Designing a minibinder against Staphylococcus acyl-CoA synthetase

Target, Staphylococcus acyl-CoA synthetase (possibly one domain of it): MNGFATGDFASMDDAGYLYLHGREHDRLIIGGRNVYPSEVEEAIKGTGWFDEVLVIGQAHPKFGEIAILLYKAPTSIDYIDLKCYLSQQIPRYQIPSKLIRVEQFEYTVSGKIARHKMKQWYRESGDKG

Starting minibinder: HLRYLRPIEVRAPSGVLLHFALFEDPDGDPRVYVVRDGVEHPLELVDPQRDRWRVPPRFLRPR

Co-folded model of the target and the binder:
Amino acid sequence: MNGFATGDFASMDDAGYLYLHGREHDRLIIGGRNVYPSEVEEAIKGTGWFDEVLVIGQAHPKFGEIAILLYKAPTSIDYIDLKCYLSQQIPRYQIPSKLIRVEQFEYTVSGKIARHKMKQWYRESGDKG
Amino acid sequence: HLRYLRPIEVRAPSGVLLHFALFEDPDGDPRVYVVRDGVEHPLELVDPQRDRWRVPPRFLRPR
């Protein structure tokens, strides 16, 4: 059983390879529980309401972090509607605490959403909305 | 440009405690370095599907 993580984050085998488990670099810790943004994003995409979604963390004095949904959609999405849908799909602690509509996501040259740029955008402008 | 995320400590089969630094690149993908004597040495990503990174062999041996 070589290769188990020292913690649940990374492990190493006898051949000298390091393995990162899952999407650990994106992992959030909310109320002491692991939350993986990609899993939450997949559930949110199940609504069919969104053009783009991105789940990020925000520091929180009580929970350590809370989940924030940044999204692009044709219309504003009602938080209560989303919460109601997600409560049937994922555990309560994984449901985003805030929804923020974004006019335009930043993208990398590879075509992925530039996660760190969107986190920075949120820190700089999220308190204003 | 790389953003520092967190340290990683793993004990190699030889018993050596290895220290790694995890970064995020502009695409949101991980970049991993082994850290020795305050110097960061990049690991090669050899299998993206397994998130499998090669540690240079010189770091796997006791000093």

All structures and effects on binding described here are computed, not measured.

Would D27->S, which changes a binder loop residue resting against target T108, be predicted to help or hurt the interaction? Neither, really. The serine makes no lasting contact with the target, which suggests that the aspartate contributes little in this design. The starting sequence remains the best design so far.

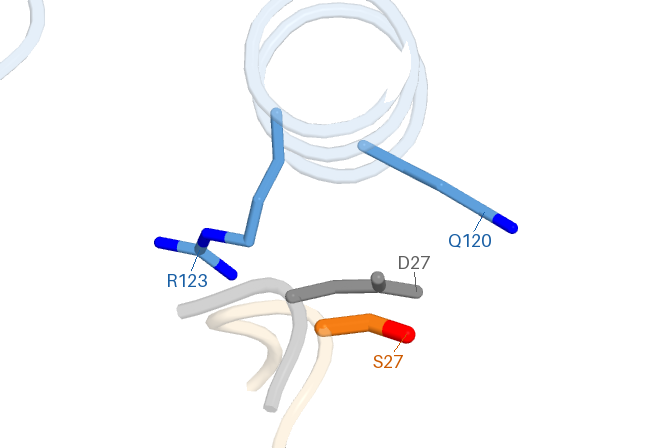
D27->S near target Q120 and R123, with the old binder laid onto the new pose, the old side chain gray, the new one orange and target residues blue. Dashes in these pictures mark polar contacts in a single prediction; the text goes by what most predictions agree on, which may be fewer bonds.

Binder R6, in the first strand, lies against target F9 and near the like charge of target R27. Is the target expected to be bound less tightly after R6->E? No, far more tightly. The glutamate sits against target R23 and E24 and hydrogen bonds to the backbone of target E24 and H25. Reversing the charge probably removes a repulsion while supplying a good acceptor for backbone amides. The mutation is carried forward.

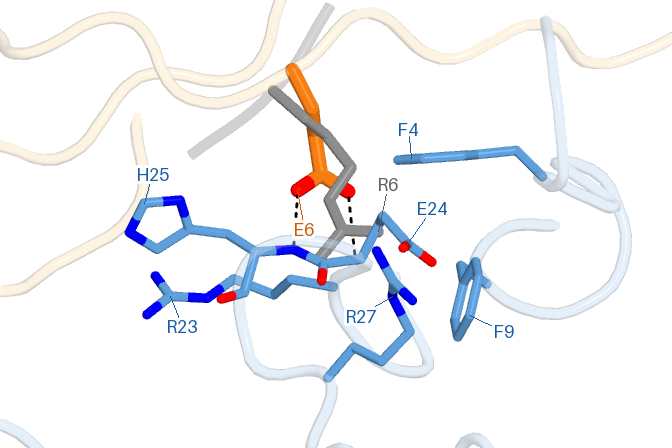
R6->E with target F4, F9, R23, E24, H25 and R27.

Binder I8, in the first strand, touches target T6, and binder E24, in the second, forms a salt bridge with target R23. Is the variant with I8->T and E24->W predicted to bind more strongly? No, it appears to bind far more weakly and is dropped. The complex cannot be modelled reliably, so there are no new contacts to interpret. Losing hydrophobic surface or a charge pair could matter, but the two effects cannot be separated.

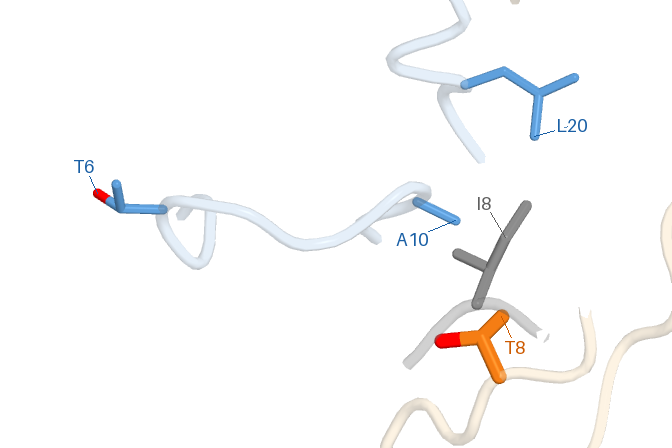
I8->T with target T6, A10 and L20.

Binder E9, in the first strand, grazes target T6 and G7, while binder P30, in the third, just reaches target L20. Is the variant with E9->D and P30->T better, worse or the same in predicted binding as the best design so far? Better. The aspartate only skims target F4 and T6, but the threonine lies against target R23 and hydrogen bonds to it, and binder A12 and F20 now meet target M12. The new hydroxyl is a plausible cause, though this variant alone cannot show that. Both mutations are kept.

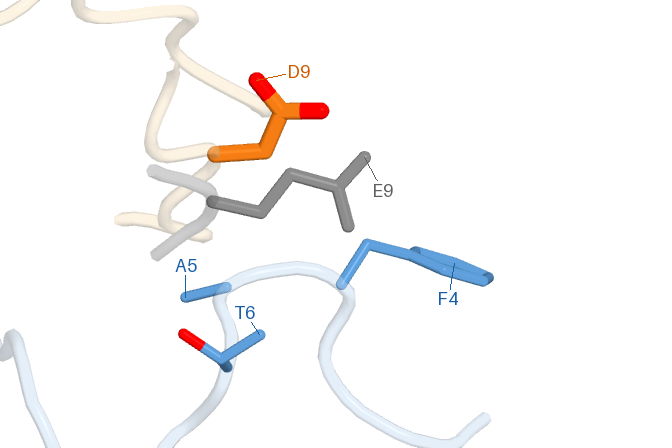
E9->D with target F4, A5 and T6.

What is the computed binding verdict on R54->A, which trims a fifth-strand binder residue lying against target Y17? Indifferent, with no real change. Alanine still touches that tyrosine, so the long, charged side chain seems dispensable. The best design so far keeps R54.

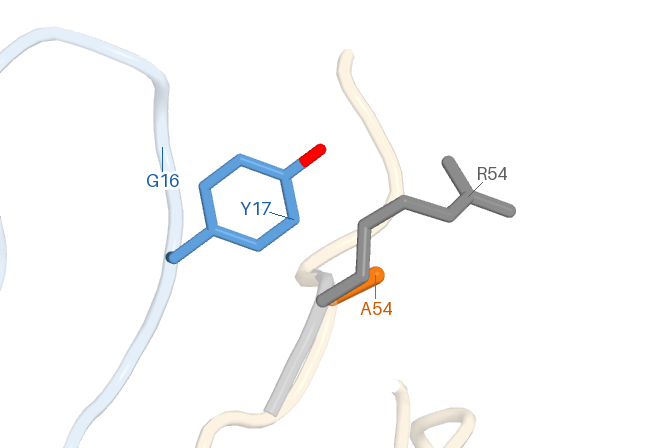
R54->A with target G16 and Y17.

Binder G28, in the third strand, lightly brushes target T108 and H116. Is G28->R harmful or helpful to the modelled complex? Very harmful, so glycine stays. The arginine makes only glancing contact with target H25 and D26. Binder E6 loses its hydrogen bond to the target H25 backbone, and binder D27 loses its packing and hydrogen bond with target V109. A large, positive side chain here probably forces the binder to sit differently.

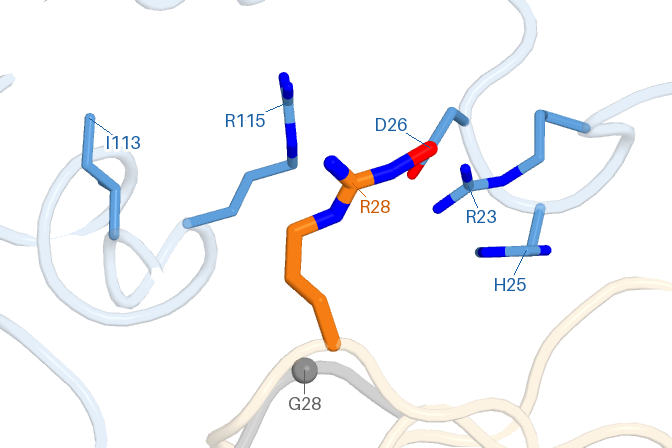
G28->R with target R23, H25, D26, I113 and R115, the old binder laid onto the new pose.

Would L22->I, at a second-strand binder position in contact with target L20, help or hurt the predicted interaction? Neither, really. Isoleucine hardly reaches that leucine. Around target R23, polar links from binder T30 and D51 give way to packing by binder L5 and a salt bridge from binder E24, an exchange that may roughly balance. The mutation is not kept.

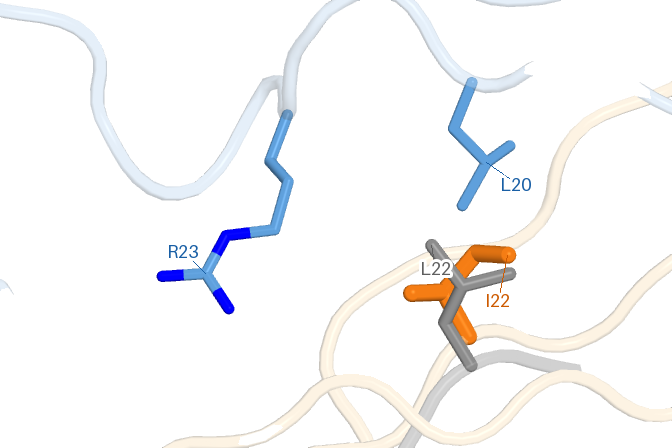
L22->I with target L20 and R23.

Binder D9 has only faint contact with target F4 and T6. Is the target expected to be bound less tightly after D9->E restores the original residue? No, about equally tightly. Glutamate merely brushes target G3, F4 and A5. Since this reversal makes little difference, the earlier joint gain most likely comes from P30->T. The best design so far retains D9.

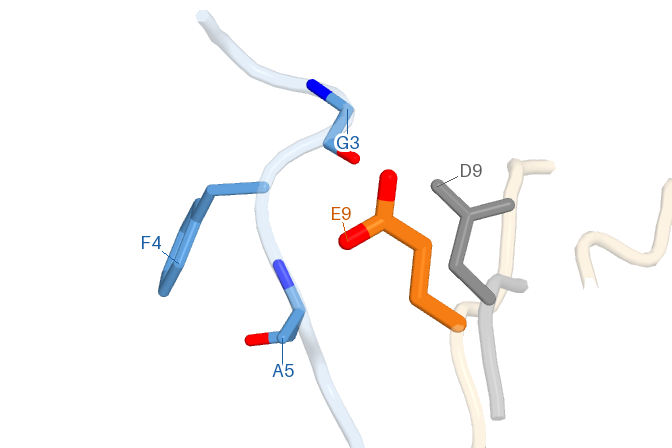
D9->E with target G3, F4 and A5.

Binder D51, in the fifth strand, rests on target L20, shares a backbone hydrogen bond with it, and forms salt bridges with target R23 and K112. Is the D51->F variant predicted to bind more strongly? No, it appears to bind more weakly. Phenylalanine preserves the backbone bond and touches target L20 and K112, but cannot form salt bridges. Nonpolar contact seems a poor substitute for negative charge here, and the aspartate stays.

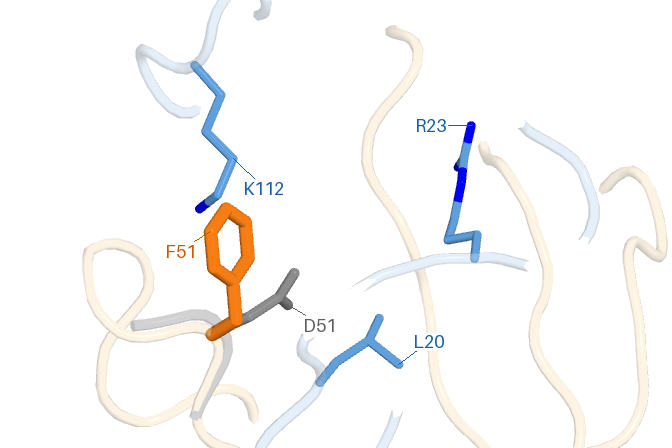
D51->F with target L20, R23 and K112.

Binder A12, in the first strand, touches target M12, and the binder's next residue, loop P13, lies along target M12, D13 and D14. Is the variant with A12->V and P13->I predicted to be better, worse or the same for binding? About the same. Valine still meets target M12, while isoleucine contacts target N2 instead. This edge of the interface appears to accept another packing arrangement, at least with both changes together. Neither is carried forward.

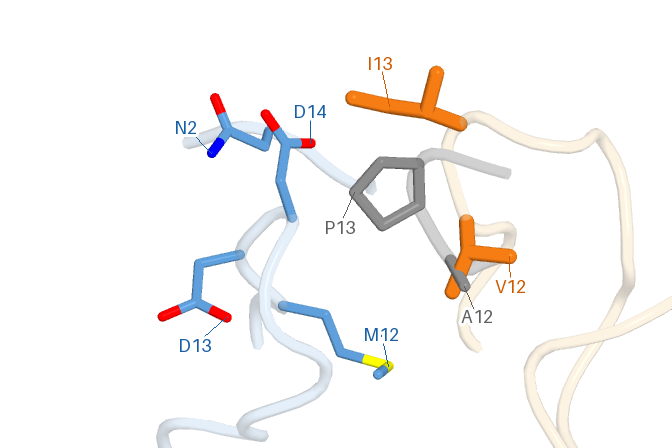
A12->V and P13->I with target N2, M12, D13 and D14.

What is the predicted binding verdict on D51->L, which replaces the binder aspartate paired with target L20 and bridged to target R23 and K112? Unfavorable, with weaker binding. Leucine keeps the backbone hydrogen bond and touches target K112, but the salt bridges vanish. An aliphatic residue fares like the aromatic one, pointing to the missing charge more than to shape. The variant is set aside.

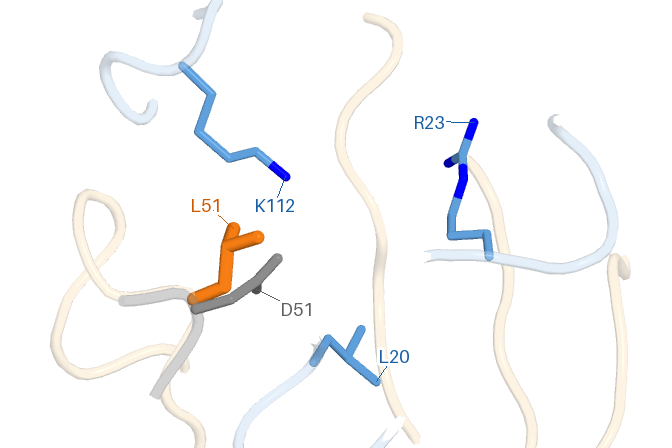
D51->L with target L20, R23 and K112.

Binder V10, in the first strand, sits against target S11 and M12. Is V10->L harmful or helpful to the modelled complex? Neither, as it is roughly neutral. Leucine contacts target A10 and S11, and binder P13 loses touch with target D13. The larger side chain seems to shift the packing without improving it, so valine remains.

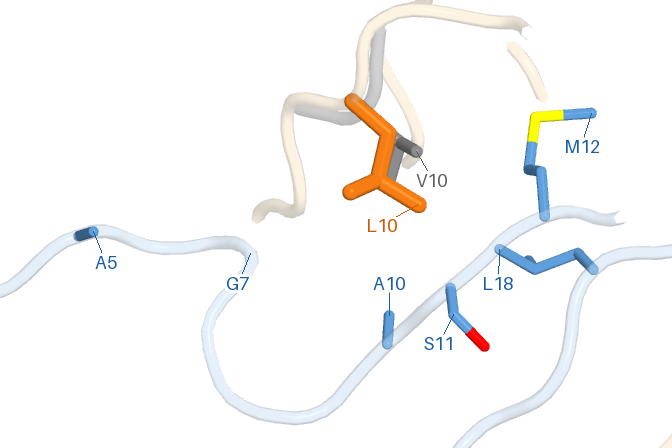
V10->L with target A5, G7, A10, S11, M12 and L18.

Would D51->R, which reverses the binder charge facing target R23 and K112, help or hurt the predicted interaction? It would hurt badly. Arginine keeps the backbone bond and packing with target L20, but not the salt bridges. Binder E6 also loses its hydrogen bonds to target E24 and H25, and a new salt bridge from binder D29 to target K112 does not compensate. Repulsion from the basic patch would explain why arginine fares worse than the uncharged replacements. The aspartate is retained.

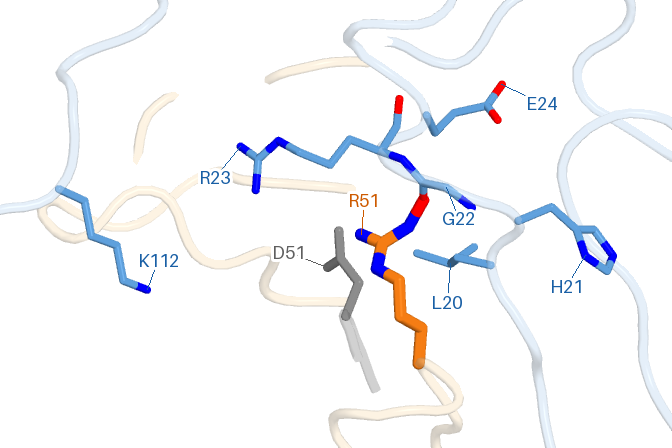
D51->R with target L20, H21, G22, R23, E24 and K112.

Binder V46, in a loop, leans on target Y17. Is the target expected to be bound less tightly after V46->A? No, about as tightly. Alanine still reaches the tyrosine, although binder L43 slips off target L18. A small side chain seems sufficient here, but it offers no gain and is not adopted.

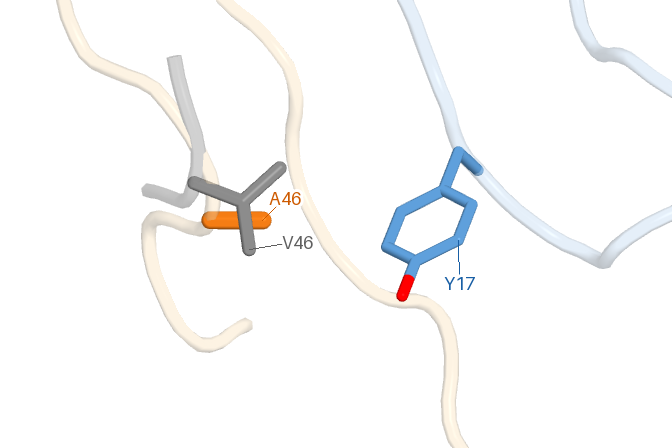
V46->A with target Y17.

Binder E6 lies against target R23 and E24 and hydrogen bonds to the backbone of target E24 and H25, as well as to that histidine's side chain. Is the E6->S variant predicted to bind more strongly? No, it appears to bind far more weakly. Serine scarcely reaches target H25 and makes none of these bonds. This suggests that R6->E does more than remove a positive charge, and that the long, acidic side chain is valuable in itself. Glutamate stays.

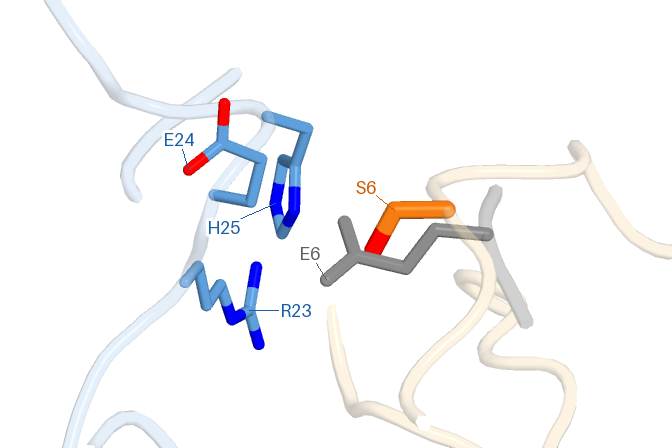
E6->S with target R23, E24 and H25.

Binder W53, in the fifth strand, shares a backbone hydrogen bond with target L18 and rests on target L20. Is the W53->F variant better, worse or the same in predicted binding as the best design so far? Better, and it is carried forward. Phenylalanine keeps both interactions. Target R23 gains packing from binder L5 and swaps its salt bridge from binder D51 to binder E24. The smaller ring may fit more easily, but similar shifts occur in neutral variants, so the contacts do not explain the gain.

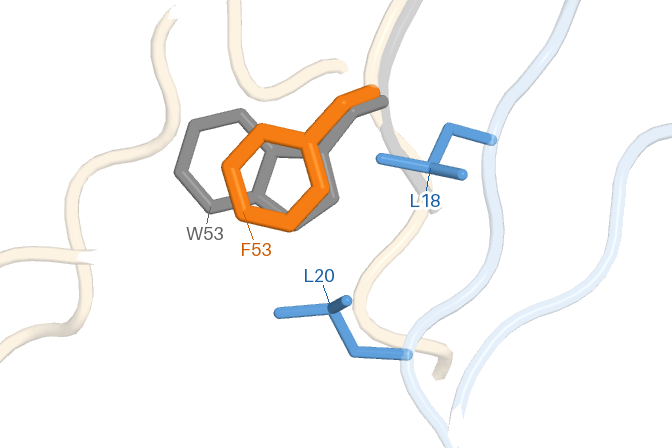
W53->F with target L18 and L20.

Binder L5, in the first strand, nestles against target R23 and H25. Is L5->Y harmful or helpful to the modelled complex? Harmful. Tyrosine finds no stable contact, and binder E24 loses its salt bridge with target R23. New contacts from binder Y4 and E6 to target H25, and from binder R3 to target H116, do not make up the difference. The rigid ring probably fits this spot less well than leucine, which is kept.

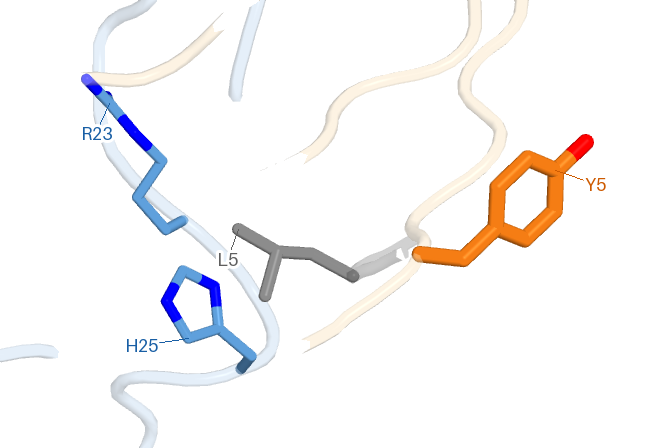
L5->Y with target R23 and H25.

The best design overall carries R6->E, E9->D, P30->T and W53->F, and is predicted to bind far better than the starting minibinder.

Its sequence is: HLRYLEPIDVRAPSGVLLHFALFEDPDGDTRVYVVRDGVEHPLELVDPQRDRFRVPPRFLRPR

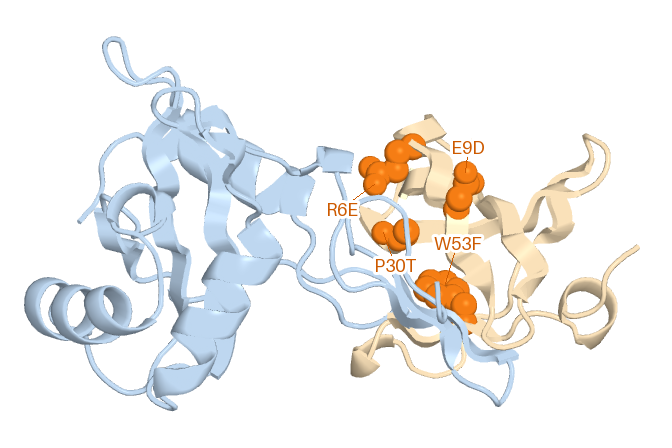
The whole final complex, with the target pale blue, the binder pale orange and side chains that differ from the start as orange spheres.

The predictions favor a binder that offers acidic and hydrogen-bonding groups to the region around target R23, H25 and K112. The clearest preferences are glutamate at binder position 6, reaching the backbone of target E24 and H25, and aspartate at binder position 51, pairing with target K112. Threonine at binder position 30 and leucine at position 5 are also favored beside target R23. In the final model, binder E24 bridges to that arginine and binder D29 hydrogen bonds to target T108 and S110, though neither is tested alone.

The rest of the modelled interface combines backbone pairing with hydrophobic packing. Binder residues 51, 53 and 55 bond to the backbone of target L20, L18 and G16, with phenylalanine preferred over tryptophan at binder position 53. Nonpolar binder residues, including V10, A12, F20, L22 and V55, cover target M12, L18 and L20. The mutations tried at binder positions 9, 10, 12, 13, 22, 27, 46 and 54 change little. On the binder, the predictions argue against arginine or a short serine at 6, a hydrophobic or especially a positive residue at 51, arginine in place of G28, tyrosine at 5, and the combination of I8->T with E24->W.